# Nanobody recognition of a Streptomyces tautomerase-domain protein

A surface that mixes exposed hydrocarbon, backbone polar groups and charges of both signs poses a chemical problem: a binder must cover the first without stranding the others away from water. Such a site was the subject here, on a 4-oxalocrotonate tautomerase domain-containing protein from an unclassified Streptomyces. All structures and binding outcomes were computed, not measured in the laboratory.

Target sequence: MPHFTMRVDEAVLDGTTEPFLQTALTDAVGSVFGPELRALAAVDLIGLPAHRRSVGGKAAEGPYPVVVLSLREGAYHLPHLPDAPARLVAAIGEAVGKVLGARAREQLVITLEGVPEGRSGIAGKLV

Starting nanobody: QVQLVESGGGLVQPGGSLRLSCVASGFTFGFGLSNWFRQAPGKEREFVAGVSGDGGLTYYADSVKGRFTVSRDDAKNTVYLQMNSLKPEDTGVYYCKRFDSTTFRSLWGQGTQVTVSS

Computed backbone of the complex, before any changes:
Amino acid sequence: MPHFTMRVDEAVLDGTTEPFLQTALTDAVGSVFGPELRALAAVDLIGLPAHRRSVGGKAAEGPYPVVVLSLREGAYHLPHLPDAPARLVAAIGEAVGKVLGARAREQLVITLEGVPEGRSGIAGKLV
Amino acid sequence: QVQLVESGGGLVQPGGSLRLSCVASGFTFGFGLSNWFRQAPGKEREFVAGVSGDGGLTYYADSVKGRFTVSRDDAKNTVYLQMNSLKPEDTGVYYCKRFDSTTFRSLWGQGTQVTVSS
Repeated sequence: MPHFTMRVDEAVLDGTTEPFLQTALTDAVGSVFGPELRALAAVDLIGLPAHRRSVGGKAAEGPYPVVVLSLREGAYHLPHLPDAPARLVAAIGEAVGKVLGARAREQLVITLEGVPEGRSGIAGKLV
Repeated sequence: QVQLVESGGGLVQPGGSLRLSCVASGFTFGFGLSNWFRQAPGKEREFVAGVSGDGGLTYYADSVKGRFTVSRDDAKNTVYLQMNSLKPEDTGVYYCKRFDSTTFRSLWGQGTQVTVSS
């Protein structure tokens, strides 16, 4: 199951912006892996107040979004999608830019995490 | 200081049309997501329509799909809501909300009244 965690300045998450971020990030997965994996994508949005965020020891300026996508490692190594990591980074950047604009896209940090085989659990069972 | 001002509301008969405008005044480097909301008396504010920062994505509440069209003109700092086939249930105050890319805060306009009555 693809899982996004997005951290951003909490002022961004005003009760009306969240559906657009959730849809845009979900569509980014679909644009690379197709509709079946899109349907399984989950998105958690986490707002942080400015005084709890720093870069280089100084308070972060701007929305400063940080996006982590967690997939099974094998998803990054599909023979028919050799450029999947690069496409995901580009698609996530476009998704953030469409909702939050250019400054947020320029500040965006993306991490692609891979979960090894046998290290995911659903309903208390390894899958 | 940037302000959003809605206009184009009024009294209209069922089946009629109105075009709302949301004009930004003051200095900004631009806007991301831009949305219309509405609020009927005694009800909570609800989403109506939205357009992405680049204009490539549009969103509509189910109750307005096929009747309303949202658009943006960045050269004029304006967002539009074309409302066709209006129904009494569309009555309410319509608010513009835009994400300001300079301050990373959402701005709200003061609202414009739309009344659909026979």

Numbering ran sequentially along each chain, without an antibody scheme. Each variant was compared with the parent sequence, the best design at that point.

## CDR2 and its neighboring loops

L57I+F104Y changed binder Leu57, which lay against target Lys98, and binder Phe104, which rested on target Gly62 and Pro63. The predicted interaction suffered. Both new residues kept those contacts, and Tyr104 added a hydrogen bond to target Arg103, so the contacts did not explain the loss.

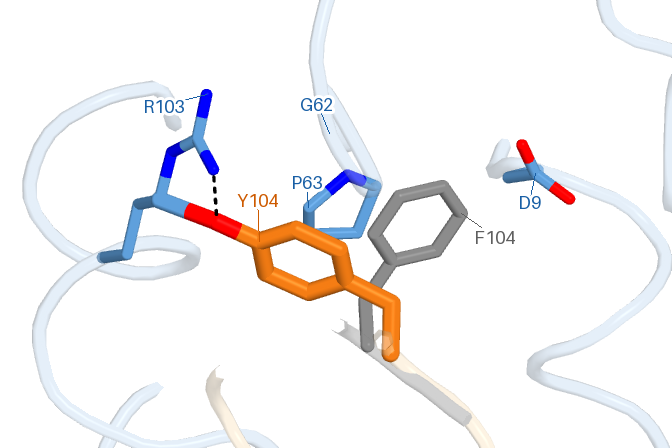
F104Y near target Gly62, Pro63 and Arg103, with the old side chain gray, the new one orange and target residues blue. In every panel, a dashed line is a polar contact in that particular model; some don't hold up in repeat predictions, and the text doesn't count them.

G32Y+G53S replaced two glycines, one grazing target Val99 and Gly101, the other sharing a backbone hydrogen bond with target Lys98. The pair appeared to disfavor modelled binding. Tyr32 reached target Val99 and Leu100, and Ser53 added hydrogen bonds, but the nanobody shifted and its Leu33 lost a backbone bond to Val99. The added bulk may have displaced the loops.

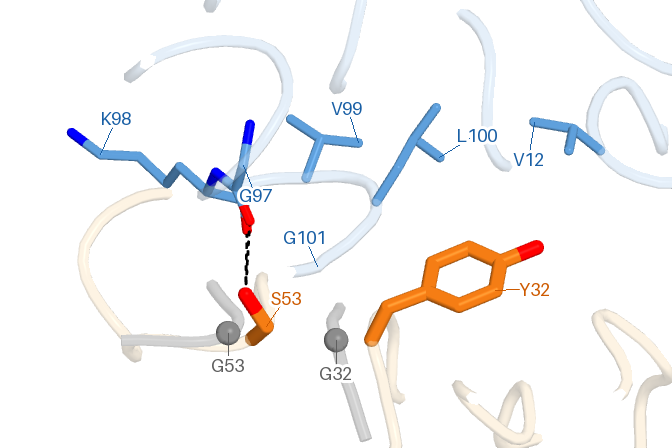
G32Y+G53S beside target Gly97 through Gly101.

D54G+L57T+S106E altered Asp54 and Leu57, both against target Lys98, and Ser106, hydrogen-bonded to target Asp14. The variant was predicted to be a far weaker binder. No reliable pose emerged, leaving the cause unresolved.

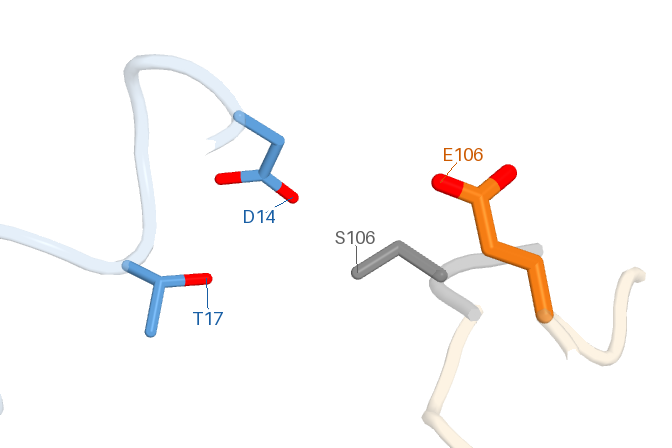
S106E near target Asp14 and Thr17.

## CDR3 and the target surface around Leu100

In F99I+T102S, the outgoing Phe99 had touched target Val12 and Leu100, while Thr102 had only brushed target Arg103. The predicted interaction benefited greatly, and the variant became the parent sequence. Ile99 retained Leu100, Ser102 stayed marginal, and binder Leu33 and Leu57 gained target Thr17 and Phe20, respectively, though other contacts lapsed. Smaller side chains perhaps let the surfaces settle together, but neither change was tested alone.

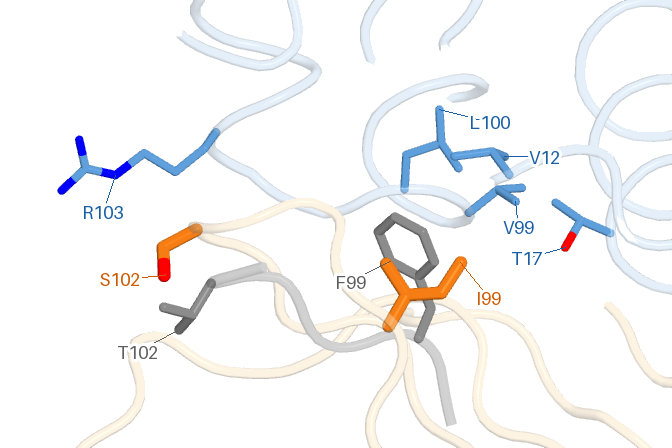
F99I+T102S with target Val12, Leu100 and Arg103.

Y59W+S101T changed Tyr59, which contacted target Pro19, Phe20 and Thr23, and Ser101, which met target Gly101 and the Arg103 backbone. Together they were predicted to disfavor binding. The pose moved, Thr101 lay against Gly101 and Arg103, and Trp59 kept only Phe20. One or both replacements may have been too large.

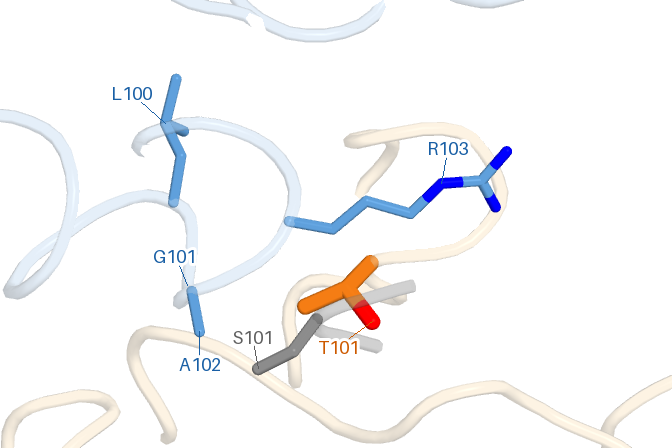
S101T beside target Leu100 through Arg103.

## The target helix bearing Glu94 and the turn beyond

N35S+D54R replaced Asn35, scarcely touching target Thr16 and Phe20, and Asp54, which formed a salt bridge with target Lys98 but sat near target Glu94. The variant was a stronger predicted binder and was carried forward. Ser35 made no steady contact, while Arg54 paired with Glu94. Turning repulsion into attraction plausibly helped, despite the nearby positive charge of target Arg105, although N35S may also have contributed.

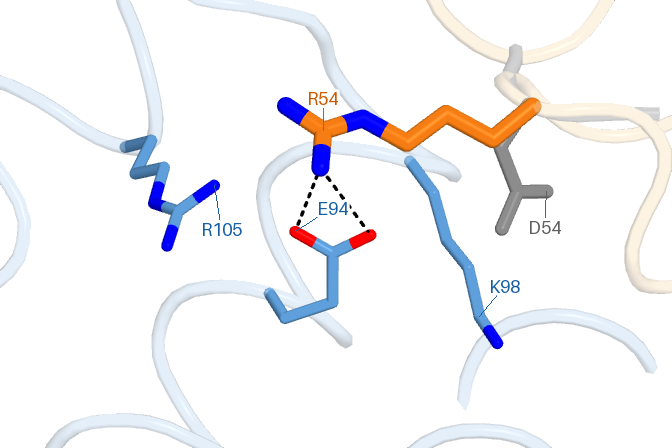
D54R among target Glu94, Lys98 and Arg105.

G32E+F104M changed Gly32, which skirted the end of this helix, and Phe104, by then nestled among target Val8, Asp9, Val12, Pro63, Leu100 and Ala104. The computed interaction suffered. Glu32 met Leu100, while Met104 touched only target Val12, Gly62 and Pro63. A charge beside hydrocarbon and a poorly filled pocket were both plausible costs.

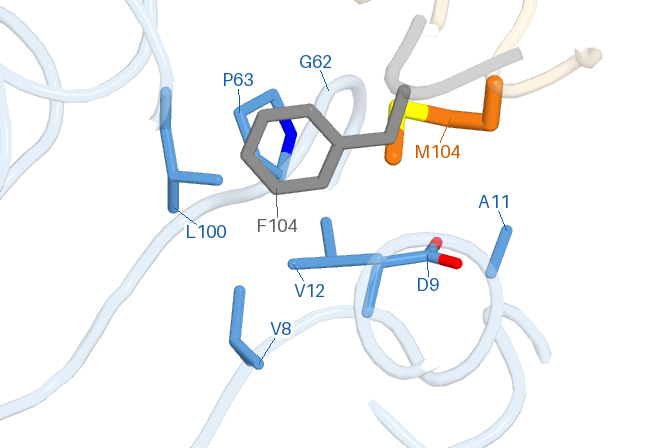
F104M with target Val8, Val12, Pro63 and Leu100.

G32E+S101T+S102Q altered the lightly engaged Gly32 and Ser102, along with Ser101, which hydrogen-bonded to the target backbone at Leu100, Arg103 and Ala104. The combination appeared strongly to disfavor modelled binding. Glu32 remained marginal and Gln102 leaned on Arg103, but Thr101 lost the serine's bonds. Its extra methyl group may have kept the hydroxyl out of the turn.

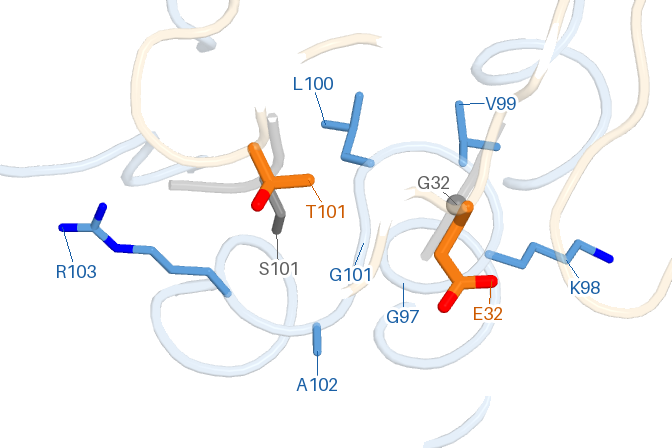
G32E+S101T along target Gly97 through Arg103.

## CDR1, CDR2 and the target's Phe20

G30S+F31Y+Y59F replaced Gly30, backbone-bonded to target Ala102; Phe31, grazing target Gly101; and Tyr59, which covered target Pro19 and Phe20 and hydrogen-bonded to Thr23. This variant was predicted to bind more strongly and became the parent sequence. Ser30 lost the backbone bond, but Tyr31 lay against target Gly97, Lys98 and Ala102 and hydrogen-bonded to Arg105. Phe59 packed against all three of its predecessor's partners. The new contacts probably outweighed the lost bonds.

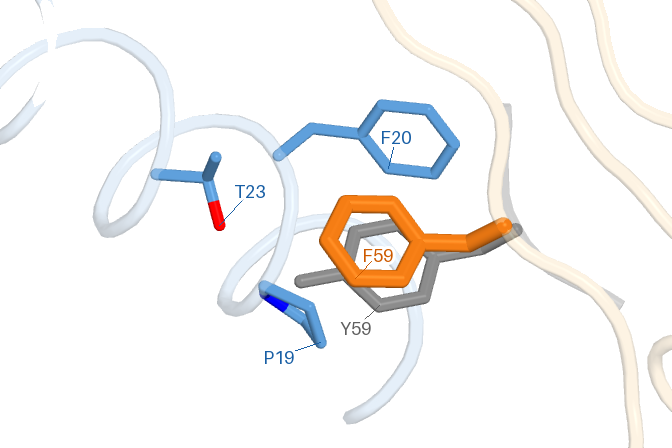
Y59F against target Pro19, Phe20 and Thr23.

G50V+R54V changed Gly50, at the edge of target Phe20, and Arg54, the partner of target Glu94. The predicted interaction suffered severely, and the nanobody could not be placed with confidence. Loss of the salt bridge or crowding near Phe20 might have been responsible.

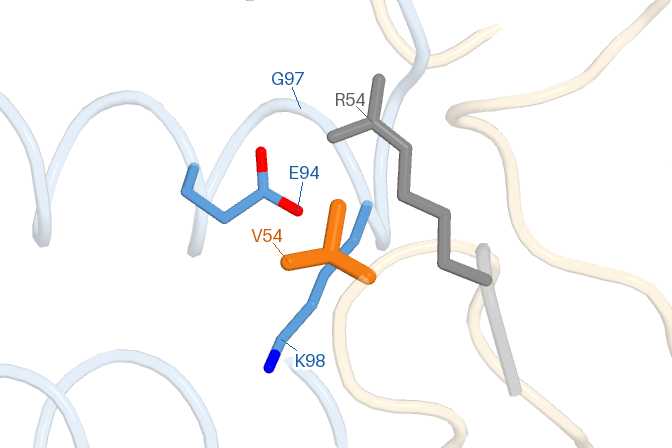
R54V, laid onto the parent's pose, near target Glu94, Gly97 and Lys98.

## The target's Val12 pocket and Lys98 flank

G32Q+F104D replaced the lightly touching Gly32 and the Phe104 ring seated between target Val12 and Leu100. Together they were computed to disfavor binding heavily. Gln32 touched target Gly101, Asp104 reached only target Gly62 and Pro63, and binder Ser101 lost bonds to the target backbone. A carboxylate presumably suited the largely nonpolar pocket poorly.

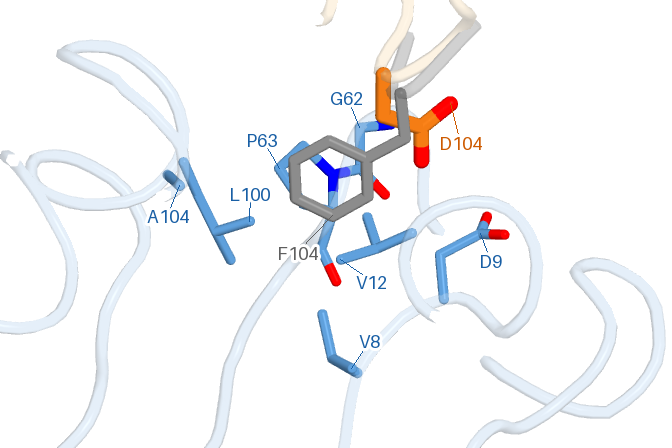
F104D with target Val12, Gly62, Pro63 and Leu100.

Y31F+F104Y removed a hydroxyl from Tyr31, the partner of target Arg105, and added one to the pocket-bound Phe104. The variant was a much weaker predicted binder. Phe31 had no steady contact, Tyr104 lay outside the pocket on target Gly62 and Pro63, and binder Leu33 and Ser101 lost hydrogen bonds. The first hydroxyl may have anchored its ring, whereas the second may have been costly to bury.

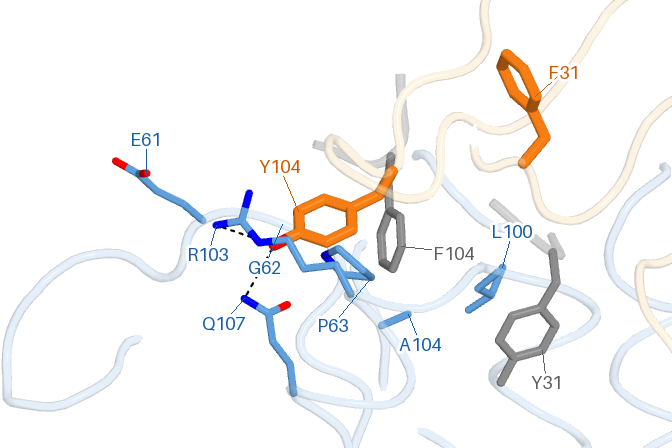
Y31F+F104Y with target Gly62, Pro63, Leu100 and Ala104.

S52T+S102Q enlarged Ser52, against target Lys98, and Ser102, which skimmed target Gly62, Pro63 and Arg103. The modelled interaction suffered. Thr52 added target Phe20 and Gln102 bonded through its backbone to Arg103, but binder Ser101 lost hydrogen bonds to the turn, probably a poor exchange.

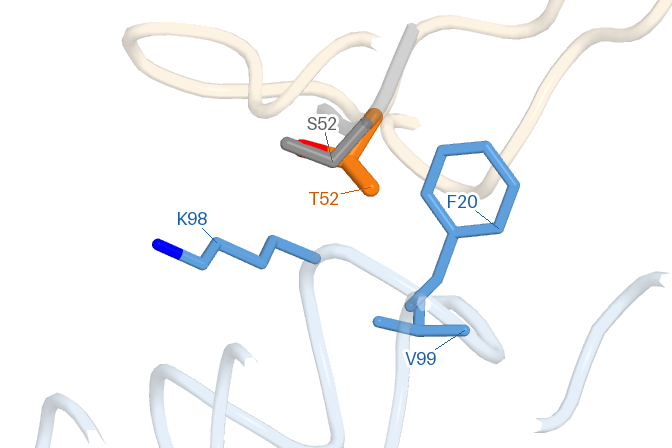
S52T beside target Phe20, Lys98 and Val99.

Y31N+S52I changed two binder residues that both rested on target Lys98. The pair appeared sharply to disfavor predicted binding. Without a dependable pose, the missing ring and crowding by isoleucine remained only possible explanations.

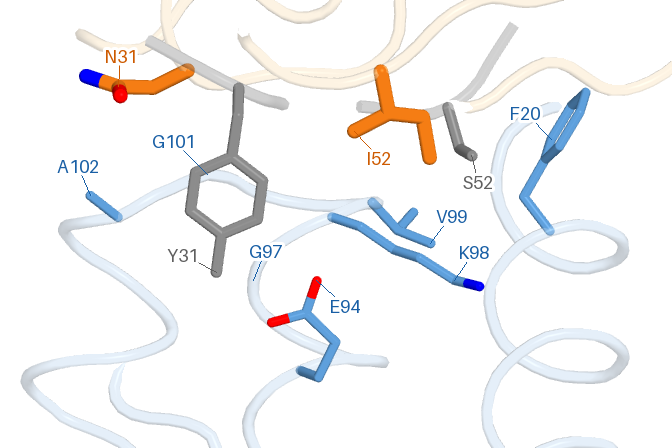
Y31N+S52I with target Phe20, Gly97, Lys98 and Ala102.

L33G+F104I replaced the pocket's Phe104 and also Leu33, which touched target Thr17, Phe20 and Val99 and bonded to the Lys98 and Val99 backbone. Set against the parent sequence, the variant was expected to bind far more weakly. Its placement was uncertain, perhaps because two nonpolar anchors had been reduced at once.

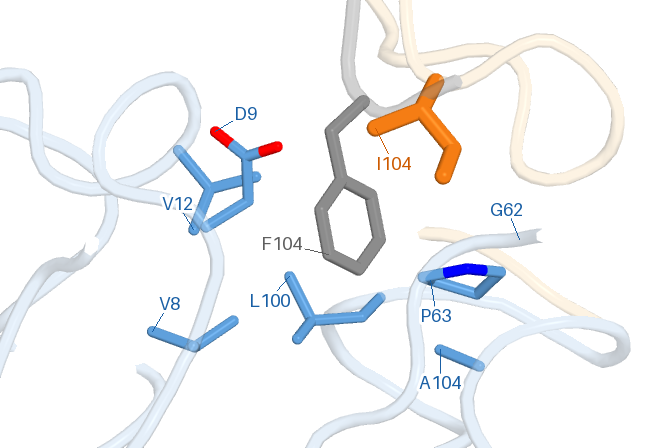
F104I, laid onto the parent's pose, among target Val8, Val12, Pro63 and Leu100.

G32Y+S102L enlarged Gly32, near target Lys98 and Val99, and Ser102, near target Arg103. The predicted interaction suffered greatly. Neither new side chain made more than glancing contact, while binder Tyr31 lost its bond to target Arg105 and binder Leu33 its bond to Lys98. Replacing the glycine between them may have distorted CDR1.

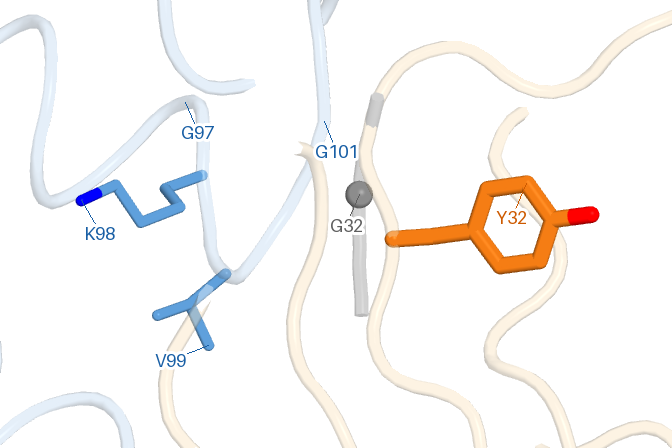
G32Y near target Gly97, Lys98, Val99 and Gly101.

## The interface as a whole

The best design carried G30S+F31Y+N35S+D54R+Y59F+F99I+T102S. It had a confidently modelled interface and was predicted to bind far better than the starting nanobody.

Final sequence: QVQLVESGGGLVQPGGSLRLSCVASGFTFSYGLSSWFRQAPGKEREFVAGVSGRGGLTFYADSVKGRFTVSRDDAKNTVYLQMNSLKPEDTGVYYCKRIDSSTFRSLWGQGTQVTVSS

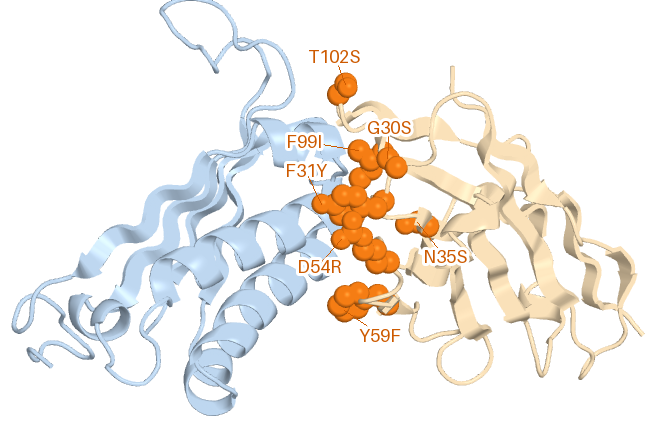
The final complex, with the target pale blue, the binder pale orange and side chains differing from the start as orange spheres.

The predictions favored nonpolar binder side chains at two sites: Phe104 in the pocket by target Val12 and Leu100, and Leu33, Leu57 and Phe59 around target Phe20. Framework Phe37 and Phe47 covered target Thr16. Around these, binder Tyr31 offered a hydrogen bond to target Arg105, and binder Ser101 a small hydroxyl to the target's backbone turn. The binder's Arg54 and Lys97 supplied positive charges for target Glu94 and Asp14, respectively. The largest gain came with binder Ile99 and Ser102 together.

The predictions disfavored variants that replaced binder Gly32 or Phe104, put branched side chains at binder positions 52 or 101, or removed Tyr31, Leu33 or Arg54. Because changes always came in groups, each preference remained an inference. Overall, the modelled target preferred well-fitted anchors beside residues small enough to preserve hydrogen bonds to its backbone.